Substitutions in a minibinder against human Mucin-6

The target was human Mucin-6 (MUC6), with this sequence: GHCSLEGGSFVTTFDARPYRFHGTCTYILLQSPQLPEDGALMAVYDKSGVSHSETSLVAVVYLSRQDKIVISQDEVVTNNGEAKWLPYKTRNITVFRQTSTHLQMATSFGLELVVQLRPIFQAYVTVGPQFRGQTRGLCGNFNGDTTDDFTTSMGIAEGTASLFVDSWRAGNCPAALERETDPCS

The binder started as: DIREEVKKLLEEARKLIEEAKKAGDLEAVRLLFTAVWTLIEALKTGDPEKISEALLKVSEALIEAAEKLGDPEAVEKLLEAQELLRKALEENNPELIKEAIKLIKEAAELLG

The two are predicted to dock like this:
């Protein structure tokens, strides 16, 4: 399964459902029982450029009981707040520079993250087949059916991206009513 | 009715998630989202065994929050709820599930 986070806050789910949103928050991209220690992959968005409604990805966070790995647009990788030399390894995770413009986080539990640092900070999430039907978050539920990919954190399938995305906020940030509520682009 | 009591607990958990977001507590948000998901999936099955297992996971998430806040009354209620849930699983006794849900709700209210 593949989920992409591309410029202008464009997302394509594991079921290939595209959408766009405008938000400045930390969001849950992916949770699954397949991630050890109740792990979660999160995305941080902030305002971009001069437009008040334009937002872009500024960091990706993997958070578990043991680790808080942050890959940010300033090209720094931290774990639990401490900057790390690449390649960086834990028991199950290796973060390394794939190319001059790309970092990769590889794991033993079937999650792979590729982060494009330049020219635009973007992320590409790949999960193995064991994740089928067992994911939640902005990347959708990976069940082969695009009609319920907009399932909220309370288990409600929505027809619009804005309500769905708003439900996956993990930080103290404005609700959807304080942001543009455009349909998926 | 266990389904109705679980629905009430889910509403309390929703409130706690919002409080954790306001506090900037990513750990609590992560754990609570997982617990809510597990409980919703168990509720769809209608299986008291799966519901009890999900409630044990909810209790674990709340114990971590209660210990962080230093709330020993909430911890005590959650530990008692876990004991009741284990007995409910051993004895196939759904009334113990209802008692456990009540304790979990009370603990959640103390933490919110």

All structures and changes in binding described here were computed, and none was checked by experiment.

The first mutant, T34->E/I40->F, changed the binder's second helix, where T34 had hydrogen-bonded to target Q31 and I40 had rested on target M154. In the predictions, it seemed to bind far less strongly than the parent sequence, meaning the best design so far, and was dropped. Binder F40 still met target M154, but binder E34 sat beside target D38. Repulsion between these carboxylates was a likely cause, although the bulkier phenylalanine could have contributed.

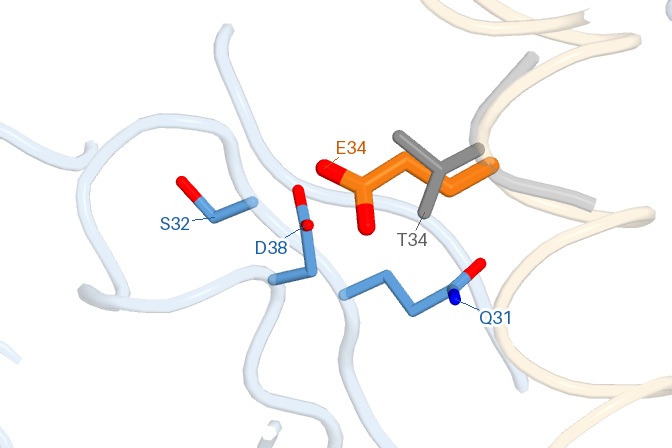
T34->E near target Q31, S32 and D38, with the old side chain gray, the new one orange and target residues blue. These views use one predicted model apiece and draw its polar contacts as dashes; the text counts only contacts that most of the models share.

Next came L10->I/E27->T/T34->Q/V58->L. Binder L10, in the first helix, had grazed target M154; E27 and T34, in the second, had contacted target L63 and Q31, respectively; V58, in the third, had no lasting target contact. The predicted change in binding was a slight increase, and this became the parent sequence. Binder T27 and Q34 only brushed the target, while binder E41 gained a salt bridge to target R136. No single substitution could be credited.

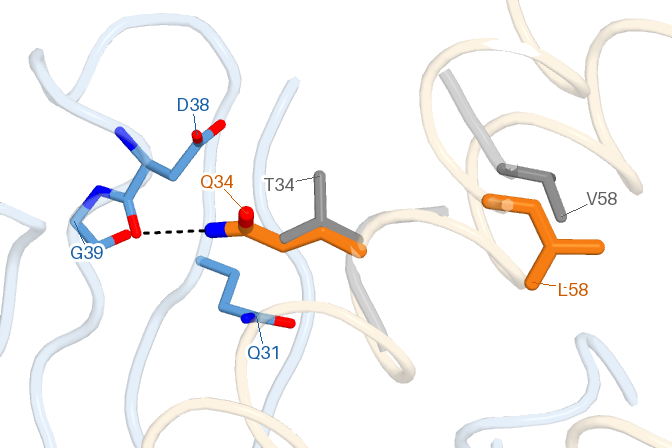
T34->Q/V58->L with target Q31, D38 and G39.

F33->T removed a second-helix ring that had lain against target I28, S153 and W168. Relative to the parent sequence, it made an equivalent binder in the predictions and was not kept. Of those partners, threonine retained only W168. New contacts elsewhere, including a salt bridge from binder E18 to target R169, may have compensated.

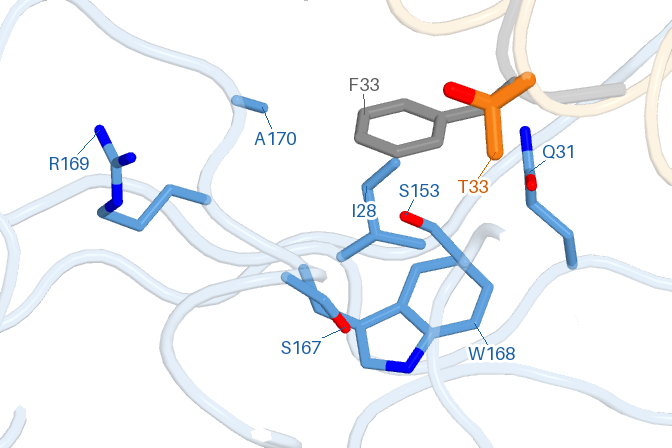
F33->T among target residues including I28, S153 and W168.

In R14->M/T27->Q, the first-helix arginine had leaned on target M154 and the threonine had skimmed target L63. The modelled complex held together about as tightly as that of the parent sequence, which stayed. Binder M14 preserved the methionine contact, suggesting that it needed no charge. Binder Q27 met target L63 and hydrogen-bonded to the backbone of target S64, without evident net benefit.

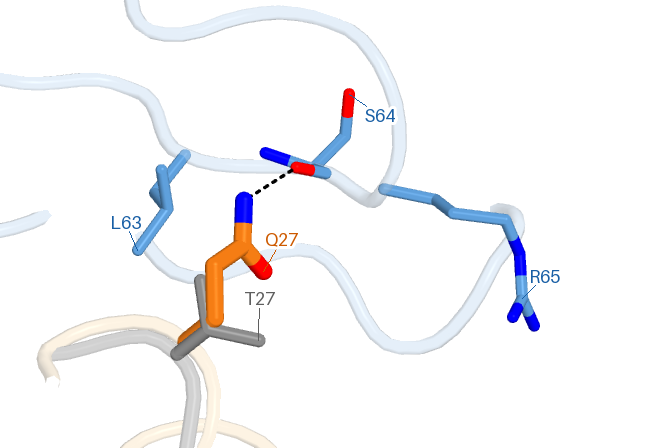
T27->Q beside target L63, S64 and R65.

W37->E replaced a second-helix tryptophan that had covered target Q31, S32, P33, Q134, T135 and R136. Incorporating it was predicted to reduce affinity greatly, so it was discarded. The glutamate formed a hydrogen bond to target Q31 and a salt bridge to target R136, while binder E41 lost its own bridge to that arginine. These polar contacts probably could not replace the broad surface buried by the indole ring.

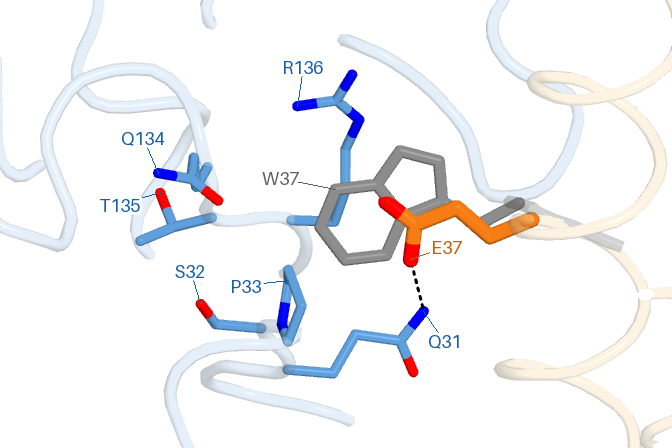
W37->E with target Q31, S32, P33, Q134, T135 and R136.

T27->Q/V36->F altered second-helix residues that had lain lightly on target L63 and against target M154, respectively. What it did, basically, was leave predicted binding as it was, and the parent sequence stood. Binder Q27 again reached the backbone of target S64. The phenylalanine found no partner beyond target M154, so its extra bulk apparently added little.

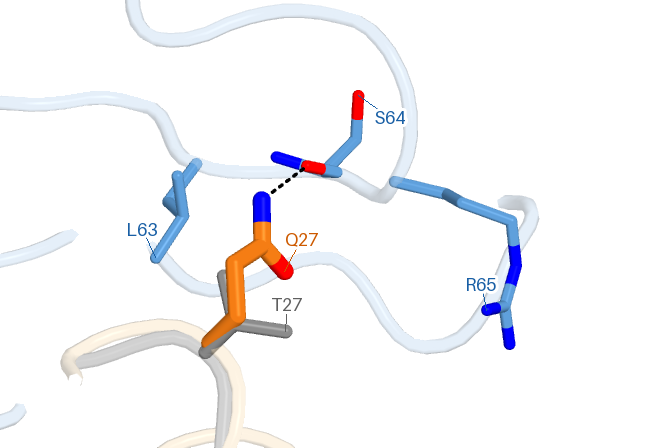
T27->Q near target L63, S64 and R65.

T27->N changed only the threonine at the edge of target L63. This mutant seemed, by computation, to bind more strongly and became the parent sequence. The asparagine settled against target L63, and binder R30 regained a hydrogen bond to the backbone of target E37 while leaving target M42. A closer fit may have helped, but the glutamine mutants had shown these changes too, so contacts did not fully explain the gain.

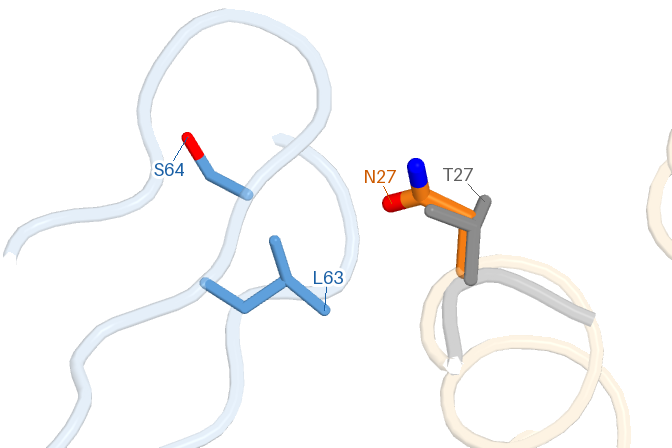
T27->N beside target L63 and S64.

In E18->L/N27->Q, the first-helix glutamate had just reached target R169, and the asparagine had rested on target L63. The computed change in binding was essentially none, and neither substitution was retained. Binder L18 grazed target E180, and binder Q27 added its hydrogen bond to target S64. Position 18 was probably too peripheral to matter much.

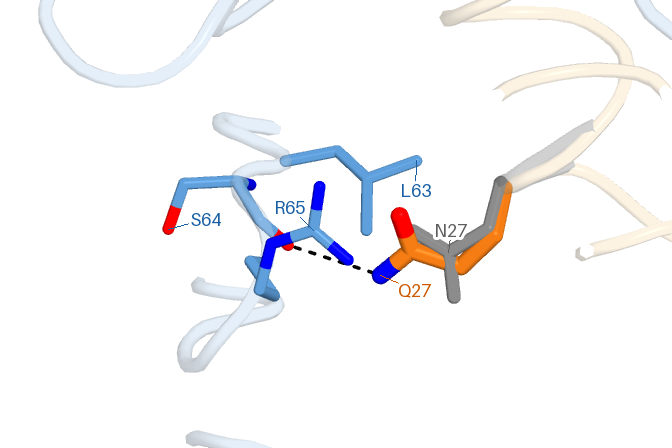
N27->Q with target L63, S64 and R65.

I17->V/N27->Q paired the same exchange beside target L63 with shortening a first-helix residue that had no stable target contact. Compared with the parent sequence, it gave an equally good predicted binder and was set aside. Binder V17 remained off the interface, and the bond from binder Q27 to target S64 again brought no apparent advantage.

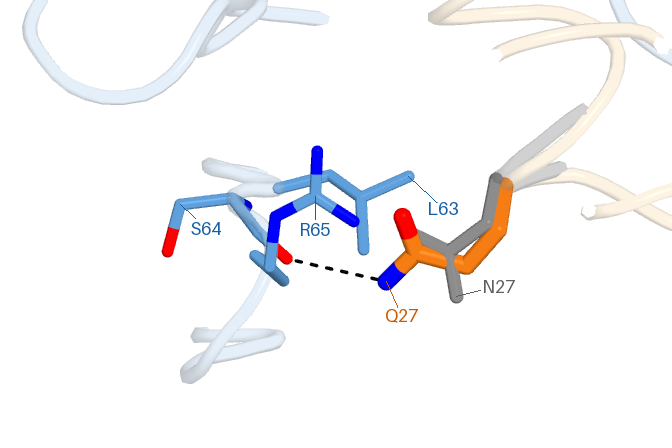
N27->Q beside target L63, S64 and R65.

N27->Q/V36->L changed the residues lying against target L63 and M154. This complex was predicted to be about as tight as that of the parent sequence, which was retained. Binder Q27 bonded as before, and binder L36 spanned target S153 and M154, suggesting room at position 36 but little reward for filling it.

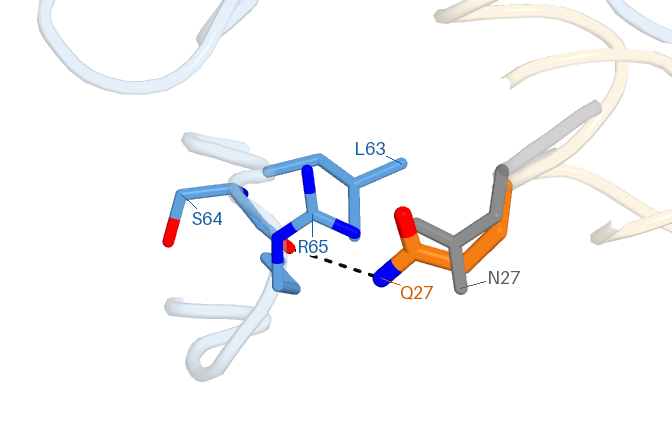
N27->Q near target L63, S64 and R65.

In L26->I/N27->Q, the second-helix leucine had touched target M42 and A170, and its neighbor target L63. Incorporating the pair was not expected to alter affinity, and it was not carried forward. Binder I26 kept both partners and added target L63, while binder Q27 again bonded to target S64. This nonpolar patch apparently accepted either isomer.

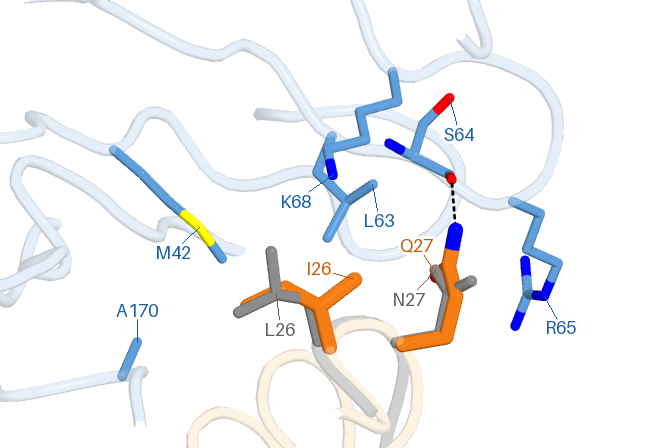
L26->I/N27->Q among target residues including M42, L63, S64 and A170.

I17->L/N27->Q/Q34->N/V36->I/A65->V ranged across three helices. Binder I17 and third-helix A65 had no persistent target contacts, N27 and V36 had met target L63 and M154, and binder Q34 had brushed target Q31, S32 and D38. What the combination did was boost predicted binding slightly, making it the parent sequence. Binder N34 hydrogen-bonded to target D38 and R136, and binder Q27 to the backbone of target S64. Binder I36 only skimmed target M154, while binder W37 left target Q31 and gained target T151 and S153. A short neutral amide, able to donate and accept hydrogen bonds, plausibly suited the space between an acid and a base, but its effect was not isolated.

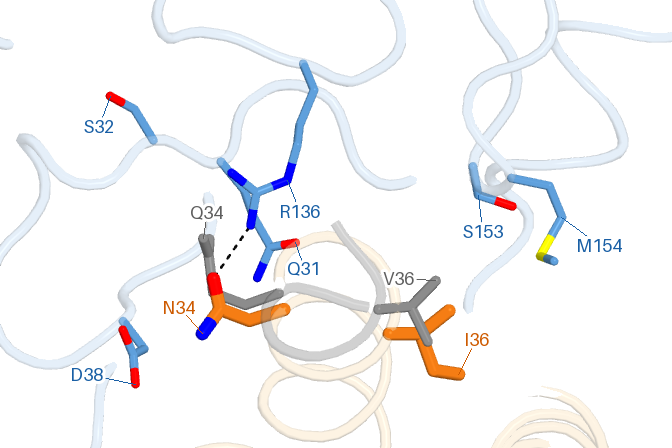
Q34->N/V36->I with target residues including D38, R136 and M154.

I40->V trimmed a second-helix side chain resting on target M154. The mutant appeared in the predictions to bind about as strongly as the parent sequence and was not adopted. Valine still reached the methionine, so the missing carbon was probably dispensable.

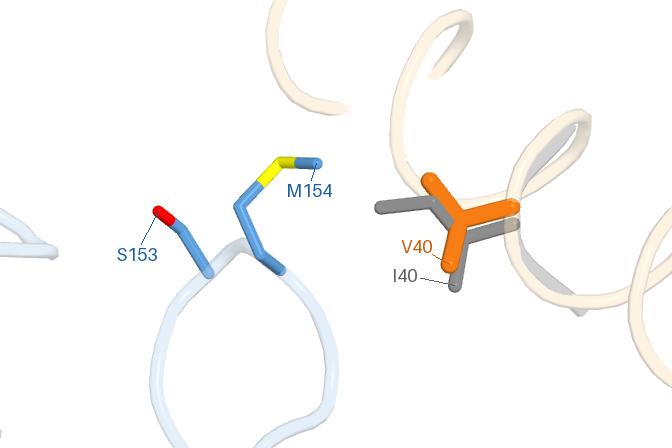
I40->V beside target S153 and M154.

K22->L replaced a first-helix lysine in glancing contact with target N172. The predicted change in binding was negligible, leaving the parent sequence in place. Leucine touched that residue just as lightly, suggesting that this position contributed little.

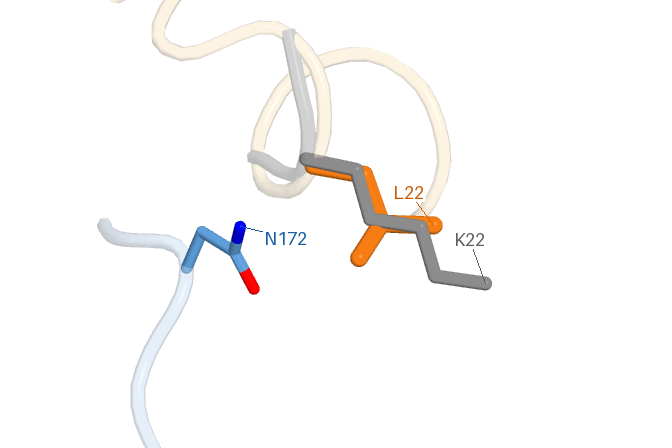
K22->L near target N172.

The best design carried L10->I/I17->L/E27->Q/T34->N/V36->I/V58->L/A65->V and was predicted to bind far better than the starting design, with a confidently modelled interface. Its sequence was: DIREEVKKLIEEARKLLEEAKKAGDLQAVRLLFNAIWTLIEALKTGDPEKISEALLKLSEALIEVAEKLGDPEAVEKLLEAQELLRKALEENNPELIKEAIKLIKEAAELLG

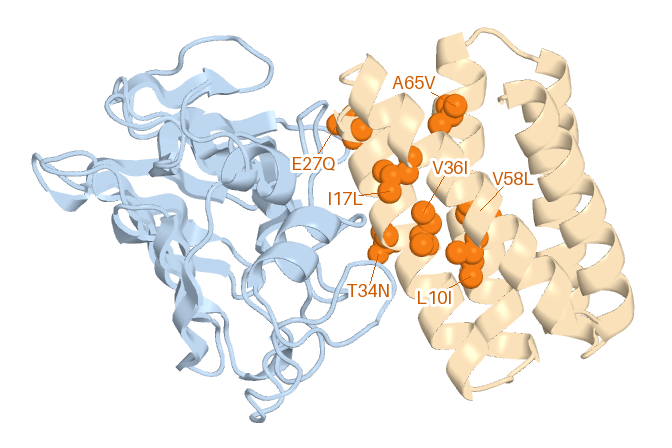
The whole final complex, with the target pale blue, the binder pale orange and side chains that differ from the start as orange spheres.

The predictions favored an interface carried by the binder's second helix. Tryptophan at 37 supplied a broad surface against target R136 and its surroundings. Nonpolar side chains at binder 26, 29 and 40 covered target M42, A170 and M154, respectively, and binder F33 lay on target I28 and W168, although threonine was tolerated there. Binder K21 and R30 hydrogen-bonded to the target backbone, and binder K57 paired with target D38, but none of these was varied.

The predictions also favored neutral amides at binder 27 and 34: asparagine or glutamine beside target L63, and, more tentatively, asparagine between target D38 and R136. Extra bulk at binder 36 and leucine at 18 or 22 offered no evident gain. They argued against trading binder W37 for glutamate, and against combining an acid at 34, next to target D38, with phenylalanine at 40.